# Side-chain requirements of a minibinder against a Holdemanella CRISPR-associated endoribonuclease

The starting design was a helical minibinder of 64 residues, set against a CRISPR-associated endoribonuclease from Holdemanella. All structures and binding effects described here were computed rather than measured, and may be mistaken.

Starting design: MHKISPEMREFALLFHEWLFSNDDDPDVTDEEFQEQLEEIIEEIEQDDELYQFFLDFVKEYLAQ

Target sequence: MRLKIDLYKENFSIPIGYNHILQGTIYNMLNYDSDGAFYHDVGYQVDDKIYKMFVFSNLVGSYTIQNKSMIFKDHFSFYVSAMDDYFIERIYEYCSSHKYLTMLNQKVMIKDIHILKENRIQGVEKVWIKTLSPISVYSTQDDFTTYYSPIQEEFEQLIRRNLLNKVYAYDLNYKQEVFEILEVKNVKERMVKYKDCFYKAYHLKMKIEVSPNLLHLIYNSGISSKGSCGFGMIEVCHEKNDLSI

The predicted pose of the binder on its target:
Amino acid sequence: MRLKIDLYKENFSIPIGYNHILQGTIYNMLNYDSDGAFYHDVGYQVDDKIYKMFVFSNLVGSYTIQNKSMIFKDHFSFYVSAMDDYFIERIYEYCSSHKYLTMLNQKVMIKDIHILKENRIQGVEKVWIKTLSPISVYSTQDDFTTYYSPIQEEFEQLIRRNLLNKVYAYDLNYKQEVFEILEVKNVKERMVKYKDCFYKAYHLKMKIEVSPNLLHLIYNSGISSKGSCGFGMIEVCHEKNDLSI
Amino acid sequence: MHKISPEMREFALLFHEWLFSNDDDPDVTDEEFQEQLEEIIEEIEQDDELYQFFLDFVKEYLAQ
């Protein structure tokens, strides 16, 4: 399930590399009441894999960069998706019952909230997707991290491995799954800070051949092992994807 | 006022990629990218606060 959350605050200041702040905002909305406190403890133990199976976008809105900060003029938005609909329903309930959320210890007005309908496919299809948050693909060996670009074979191979690991870890009964990258365009290399670490990641569009179950998994958990840290959220492009052939 | 050495130019590239990490604008050509890089280097060299911010970034990046 996916939400779009529309926010308002004039001249809202947030640091460059805000993903941990936005993650904290999401968790605060998820666990805002006394039942949420008890659910939070049980949910993390039982739902550690389920709640880690969520992804969020970059902040969308008009901003300028000033003095190590991003200054959003007035309106800004973000998207959040999860494999567990209850995760999203909790956030929806918070936003429907409150005028404000707290982000970076500031009150930010909740202007609107939208439950977005997921575009399901019926069989293996070729679709165009675009990033709503950049994709990071890496491997770590002996404390050395290697990042892979979209033109390297390891990029697709590690994405496919990550999807299979998610299927196993989440105990999903998926069969005959397909994921293949056919074309990549509009590639931008980015350096994203999460807490004290810098991650190389890519904004892009790509044409994929994908099975319905894996597209659903990608849509709600992202293309990355760090979906819960704000990497690898995607959107399916409509109508334009079929014109390339 | 300041000068970024040839050895430090790679860090200016990484600094640029970090500053614009929230930017999802369309592809730029290799020529447009080089122009953007030279512009950020000139800005860093001309602005004492931005220069210090760049040095802080380099220190933090190398310490990770």
């Amino acid at each position: 399930m996916r939400l779009k959350i529309d926010l308002y605050k004039e001249n809202f200041s947030i640091p460059i590399g805000y993903n941990h702040i936005l993650q904290g905002t999401i968790y605060n909305m998820l666990n805002y009441d006394s039942d949420g406190a008890f659910y939070h403890d049980v949910g993390y133990q039982v739902d550690d894999k389920i709640y880690k199976m969520f992804v969020f976008s970059n902040l969308v809105g008009s901003y300028t960069i000033q003095n190590k900060s991003m200054i959003f003029k007035d309106h800004f938005s973000f998207y959040v998706s999860a494999m567990d609909d209850y995760f999203i329903e909790r956030i929806y309930e918070y936003c429907s019952s409150h005028k404000y959320l707290t982000m970076l210890n500031q009150k930010v007005m909740i202007k609107d909230i939208h439950i977005l309908k997921e575009n399901r496919i019926q069989g293996v299809e070729k679709v165009w997707i675009k990033t709503l948050s950049p994709i990071s693909v890496y491997s770590t060996q002996d404390d050395f991290t290697t990042y892979y670009s979209p033109i390297q074979e390891e990029f697709e191979q590690l994405i496919r491995r990550n999807l299979l690991n998610k299927v196993y870890a989440y105990d999903l009964n998926y069969k005959q799954e397909v994921f293949e990258i056919l074309e990549v365009k509009n590639v931008k290399e980015r350096m994203v800070k999460y807490k004290d670490c810098f991650y190389k990641a890519y904004h892009l569009k790509m044409k994929i051949e994908v099975s319905p179950n894996l597209l659903h998994l990608i849509y709600n958990s992202g293309i990355s092992s760090k979906g819960s840290c704000g990497f690898g959220m995607i959107e399916v492009c409509h109508e334009k994807n079929d014109l390339s052939i | 006022m300041h000068k970024i050495s040839p050895e430090m130019r790679e860090f200016a590239l990484l600094f640029h990629e970090w500053l614009f990490s929230n930017d999802d604008d369309p592809d730029v050509t290799d020529e447009e990218f080089q122009e953007q890089l030279e512009e950020i280097i000139e800005e860093i060299e001309q602005d004492d606060e931005l220069y210090q911010f760049f040095l802080d970034f380099v220190k933090e990046y190398l310490a990770q």

The binder's first and third helices lay over a hydrophobic patch formed by target I16, M191 and F198, with salt bridges from the third helix to target K68 and K193. The loop after the first helix reached target Y18, Y63, K188 and H203. Each variant was made from the running best, initially this design, and compared with it.

## The first helix and the adjoining loop

The first variant changed E to H at position 17. Binder E17 rested against target E189 and R190, close to the former's like charge, and shared a backbone hydrogen bond with target M191. Once the change was made, the predicted interaction was severely undermined. No reliable pose emerged, so contacts could not explain the loss, but removing the negative charge was evidently not sufficient for a gain.

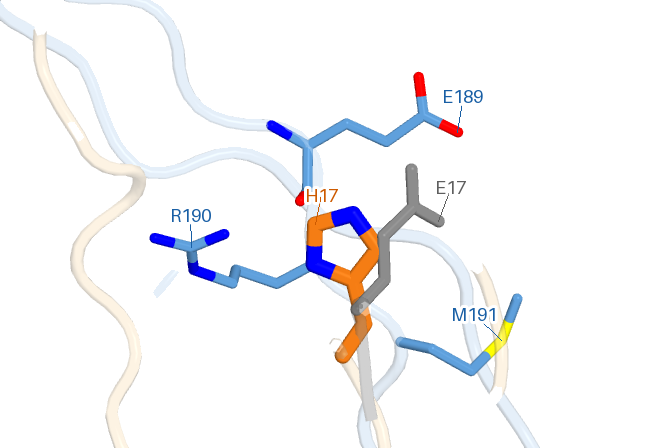
E to H at position 17, overlaid on the earlier pose, with the old side chain gray, the new one orange and target E189, R190 and M191 blue. Only one of the repeated predictions is pictured each time, with dashes for its possible hydrogen bonds; the text follows the consensus of the predictions, so the two can differ.

The next combined L to F at position 14 with F to I at position 20. Binder L14 had touched target M191, while F20 met target I65 and hydrogen-bonded through its backbone to R190. In brief, the prediction was far worse. The binder could not be placed with confidence, and the effects of added bulk at 14 and branching at 20 could not be separated.

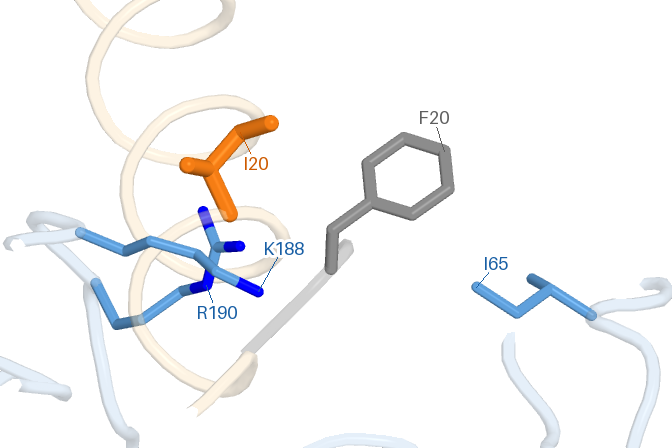
F to I at position 20, overlaid on the earlier pose beside target I65, K188 and R190.

A change of S to Q at position 21 altered a loop residue that only grazed the target, near I16, R190 and V192 among others. It was of interest because it impaired predicted binding. The resulting pose was uncertain, although a longer side chain may have been hard to accommodate among so many neighbours.

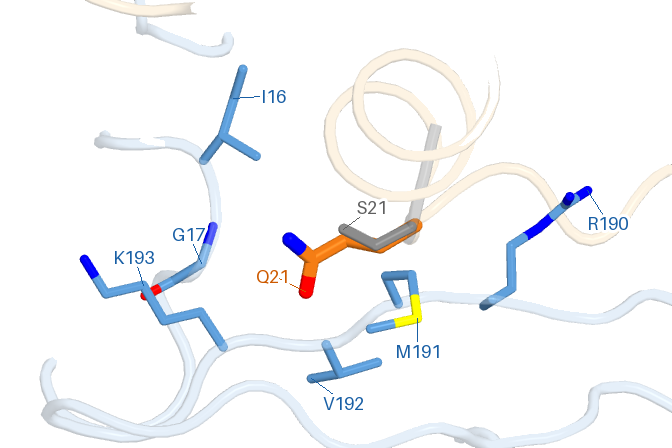
S to Q at position 21, with target I16, R190, M191 and V192.

E to M at position 17 was then paired with L to Y at position 19. The glutamate lay along target E189 to M191, whereas the leucine scarcely reached target I16 and I65. With both in place, the modelled interaction was greatly weakened. No dependable pose was obtained, and neither change could be blamed alone.

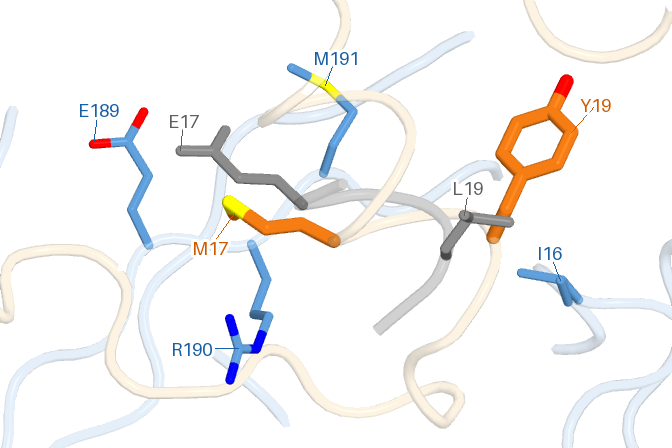
E to M at position 17 and L to Y at position 19, overlaid on the earlier pose near target I16, E189, R190 and M191.

Further along the loop, D to S at position 27 replaced a residue in marginal contact with target N186, V187 and K188. The computed verdict, put shortly, was much worse. The complex was no longer confidently modelled, and such slight contacts did not explain why; the aspartate may have helped to shape the loop.

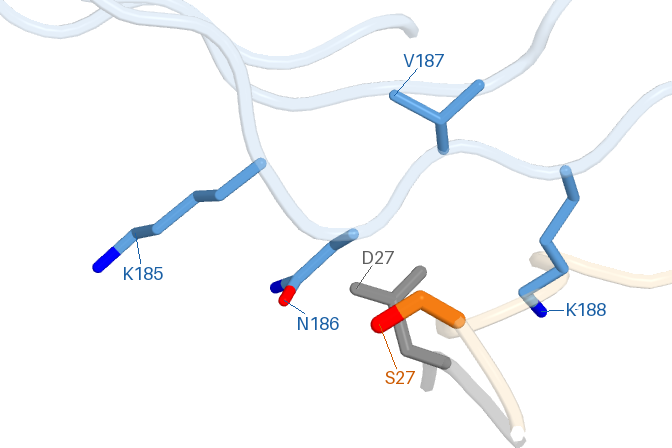
D to S at position 27, overlaid on the earlier pose beside target K185 to K188.

Another variant joined F to D at position 20 with E to A at position 49. Binder F20 had leaned on target I65, and E49, in the third helix, only brushed target N67. The pair merited attention because it sharply reduced expected binding. No trustworthy pose remained. Aspartate is poorly suited to helices and to nonpolar neighbours, but its part was not isolated.

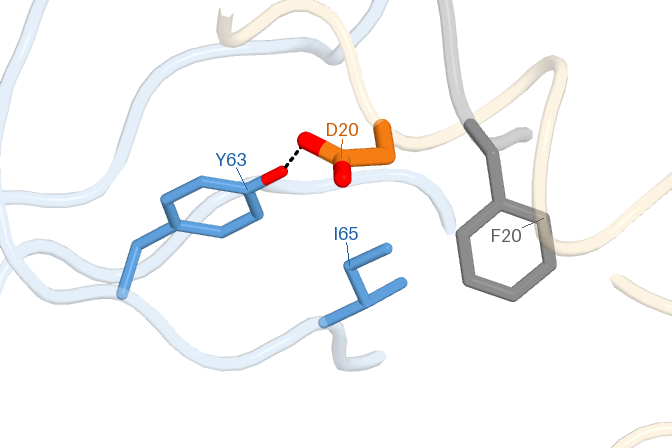
F to D at position 20, with target Y63 and I65.

W to F at position 18 concerned a residue seated on target I16, M191 and F198. Once it was introduced, the predicted interaction was strengthened, and this variant became the running best. Phenylalanine kept those partners and, in this model, also touched target K193. The smaller ring probably fitted the patch more comfortably while still covering it.

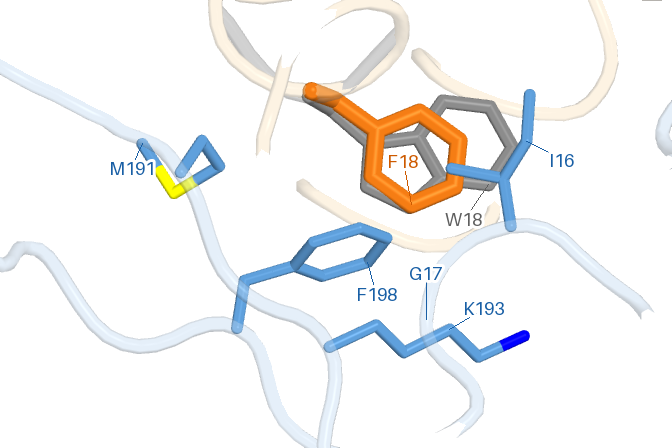
W to F at position 18, with target I16, M191, K193 and F198.

On that background came L to R at position 13 and F to M at position 20. Binder L13 had no persistent target contact, while F20 lay against target I65. In a word, the prediction was better, and both changes were carried forward. R13 formed a salt bridge with target E189, despite the like charge of target K200 nearby. M20 kept the backbone hydrogen bond to target R190 and now rested on that residue instead of I65. Either the charge pairing or the flexible methionine could have been responsible.

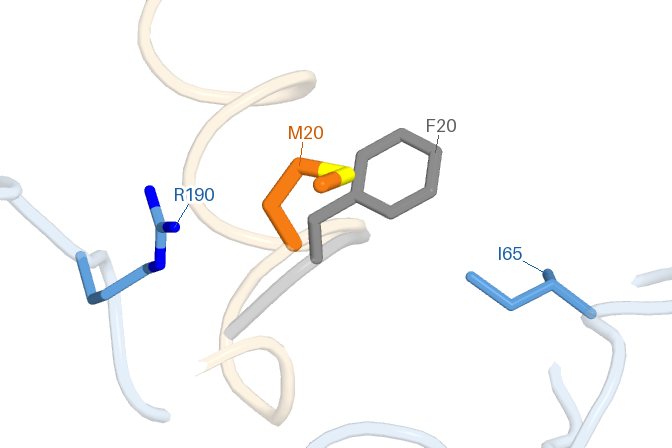
F to M at position 20, with target I65 and R190.

N to Y at position 22 replaced an asparagine that nestled against target Y18, Y63 and M70, hydrogen-bonding to Y18 and the backbone of L59. The change was instructive in that it greatly impaired modelled binding. New contacts could not be assigned reliably. A compact amide can both donate and accept hydrogen bonds, and the bulky tyrosine presumably could not reproduce its geometry.

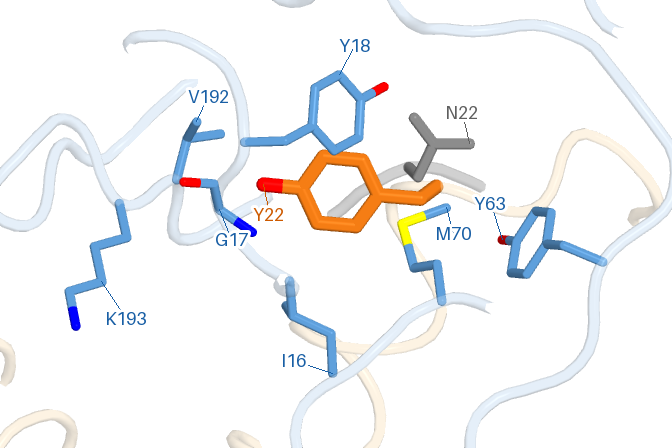
N to Y at position 22, with target Y18, Y63 and M70.

E to I at position 17 was next combined with D to Y at position 24. The glutamate still sat near the like charge of target E189, and the aspartate touched target H203. Once both were replaced, the computed interaction grew stronger, giving a new running best. I17 retained the backbone hydrogen bond to target M191 and lay against E189, R190 and now M191 as well. Y24 stayed on target H203, and the backbone of binder P26 gained a hydrogen bond to target N186.

Improved packing at either site may have contributed. Charge relief alone seemed an incomplete account, since histidine and methionine at 17 had appeared in poor variants, albeit on an earlier background and, for methionine, with a second change.

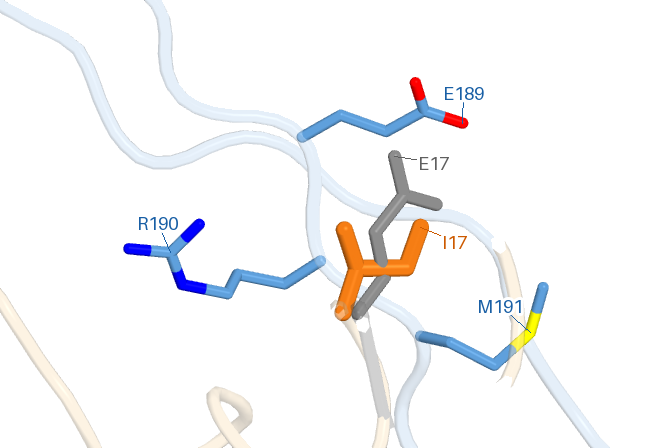
E to I at position 17, with target E189, R190 and M191.

## The third helix and the amino-terminal region

F to D at position 53 exchanged a ring that lay on target I16, N67 and K68 for a short acid. Summed up, the prediction was far worse. D53 made a salt bridge with target K68, and binder S21 came to rest on target I16. However, I17 lost its backbone hydrogen bond to target M191, and M20 lost both its hydrogen bond and its packing with target R190. This suggested that the ring helped to seat the whole binder, a role that an added charge pair did not fill.

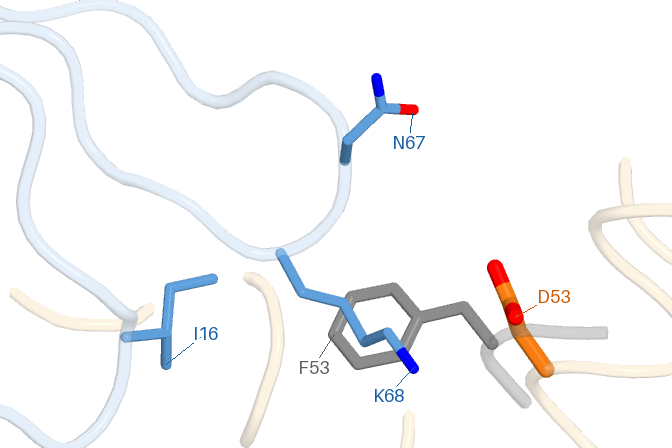
F to D at position 53, with target I16, N67 and K68.

The following variant carried R to P at position 13 and Y to F at position 61. Binder R13 had paired with target E189, and Y61 had covered target M191 and F198. The combination deserved note because predicted binding fell steeply. No credible pose was found. Proline would remove the salt bridge and probably disturb the first helix, although a cost from losing the tyrosine hydroxyl could not be excluded.

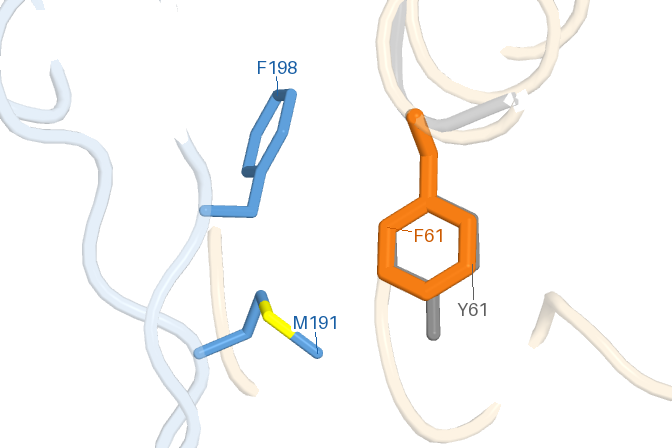
Y to F at position 61, overlaid on the earlier pose beside target M191 and F198.

F to I at position 57 altered another residue in contact with target F198. After this change, the expected interaction was badly undermined. The binder's placement was too uncertain to interpret, but the shorter, branched isoleucine may have failed to replace the contact between aromatic rings.

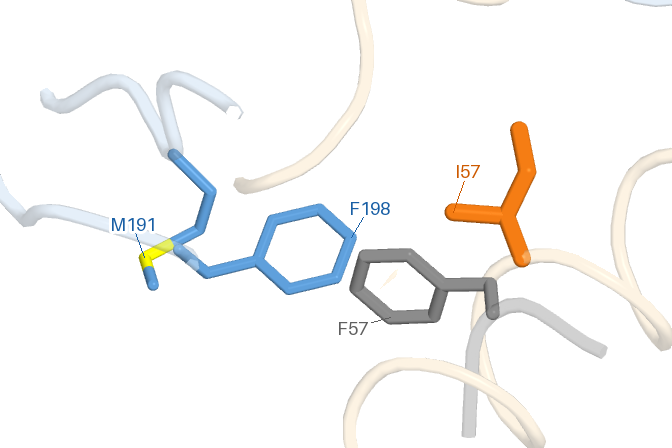
F to I at position 57, with target M191 and F198.

Near the amino terminus, S to T at position 5 involved a loop residue with no lasting target contact. The one-word summary of the prediction was better, and the change was kept in the running best. Threonine made no steady contact either, so direct interactions at this position did not explain the gain.

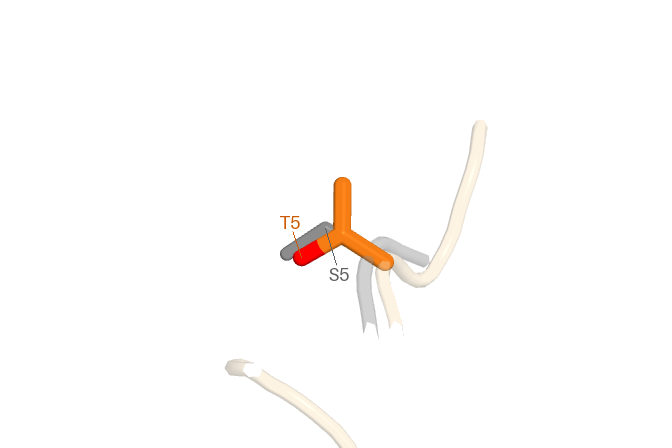
S to T at position 5, with no target residue close enough to be drawn.

Y to L at position 61 replaced the ring lying over target M191 and F198. It was worth examining because it left predicted binding about the same, and the running best was retained. Leucine kept the contact with F198 but not M191, while binder P26 gained one with target K205. An aromatic ring therefore appeared dispensable here.

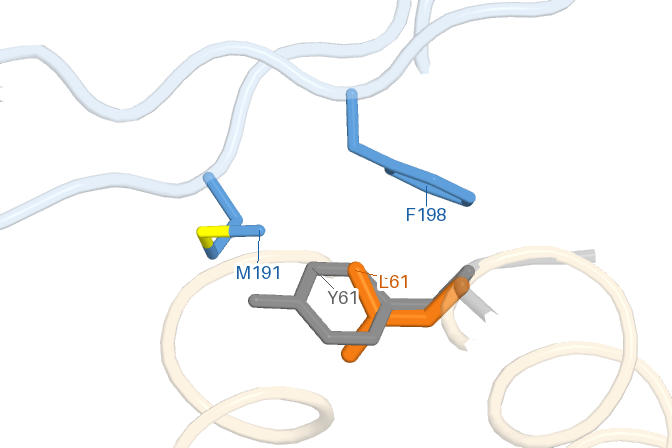
Y to L at position 61, with target M191 and F198.

## The interface as a whole

The best design overall differed from the start by T5, R13, I17, F18, M20 and Y24. It was predicted to bind far better than the start, with a confidently modelled interface.

Final design: MHKITPEMREFARLFHIFLMSNDYDPDVTDEEFQEQLEEIIEEIEQDDELYQFFLDFVKEYLAQ

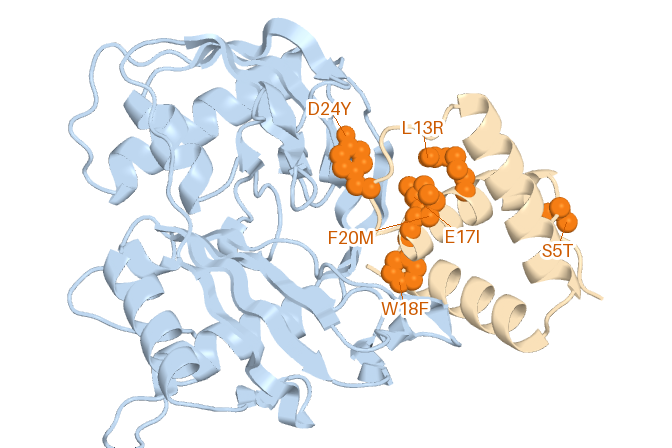
The whole final complex, with the target pale blue, the binder pale orange and side chains that differ from the start as orange spheres.

The predictions favored hydrophobic cover of target I16, M191 and F198, with phenylalanine at binder positions 18, 53 and 57 and either tyrosine or leucine at 61. Binder D56 and E60 flanked this patch with salt bridges to target K68 and K193, although neither was varied. Along target E189 to M191, the favored design presented arginine at 13, isoleucine at 17 and methionine at 20, with the backbone hydrogen bonds intact. In the loop it kept the hydrogen-bonding N22 and carried Y24, which in the final model lay against target K188, H203 and L204 and hydrogen-bonded to the backbones of N186 and K205. Support for the residues at 13, 17, 20 and 24 came only from paired changes, and the preference for threonine at 5 remained unexplained.

The predictions argued against histidine at 17, glutamine at 21, tyrosine at 22, serine at 27, aspartate at 53 and isoleucine at 57. More broadly, they favored compact polar residues at 21 and 22, and keeping the ring at 53 rather than trading it for a salt bridge.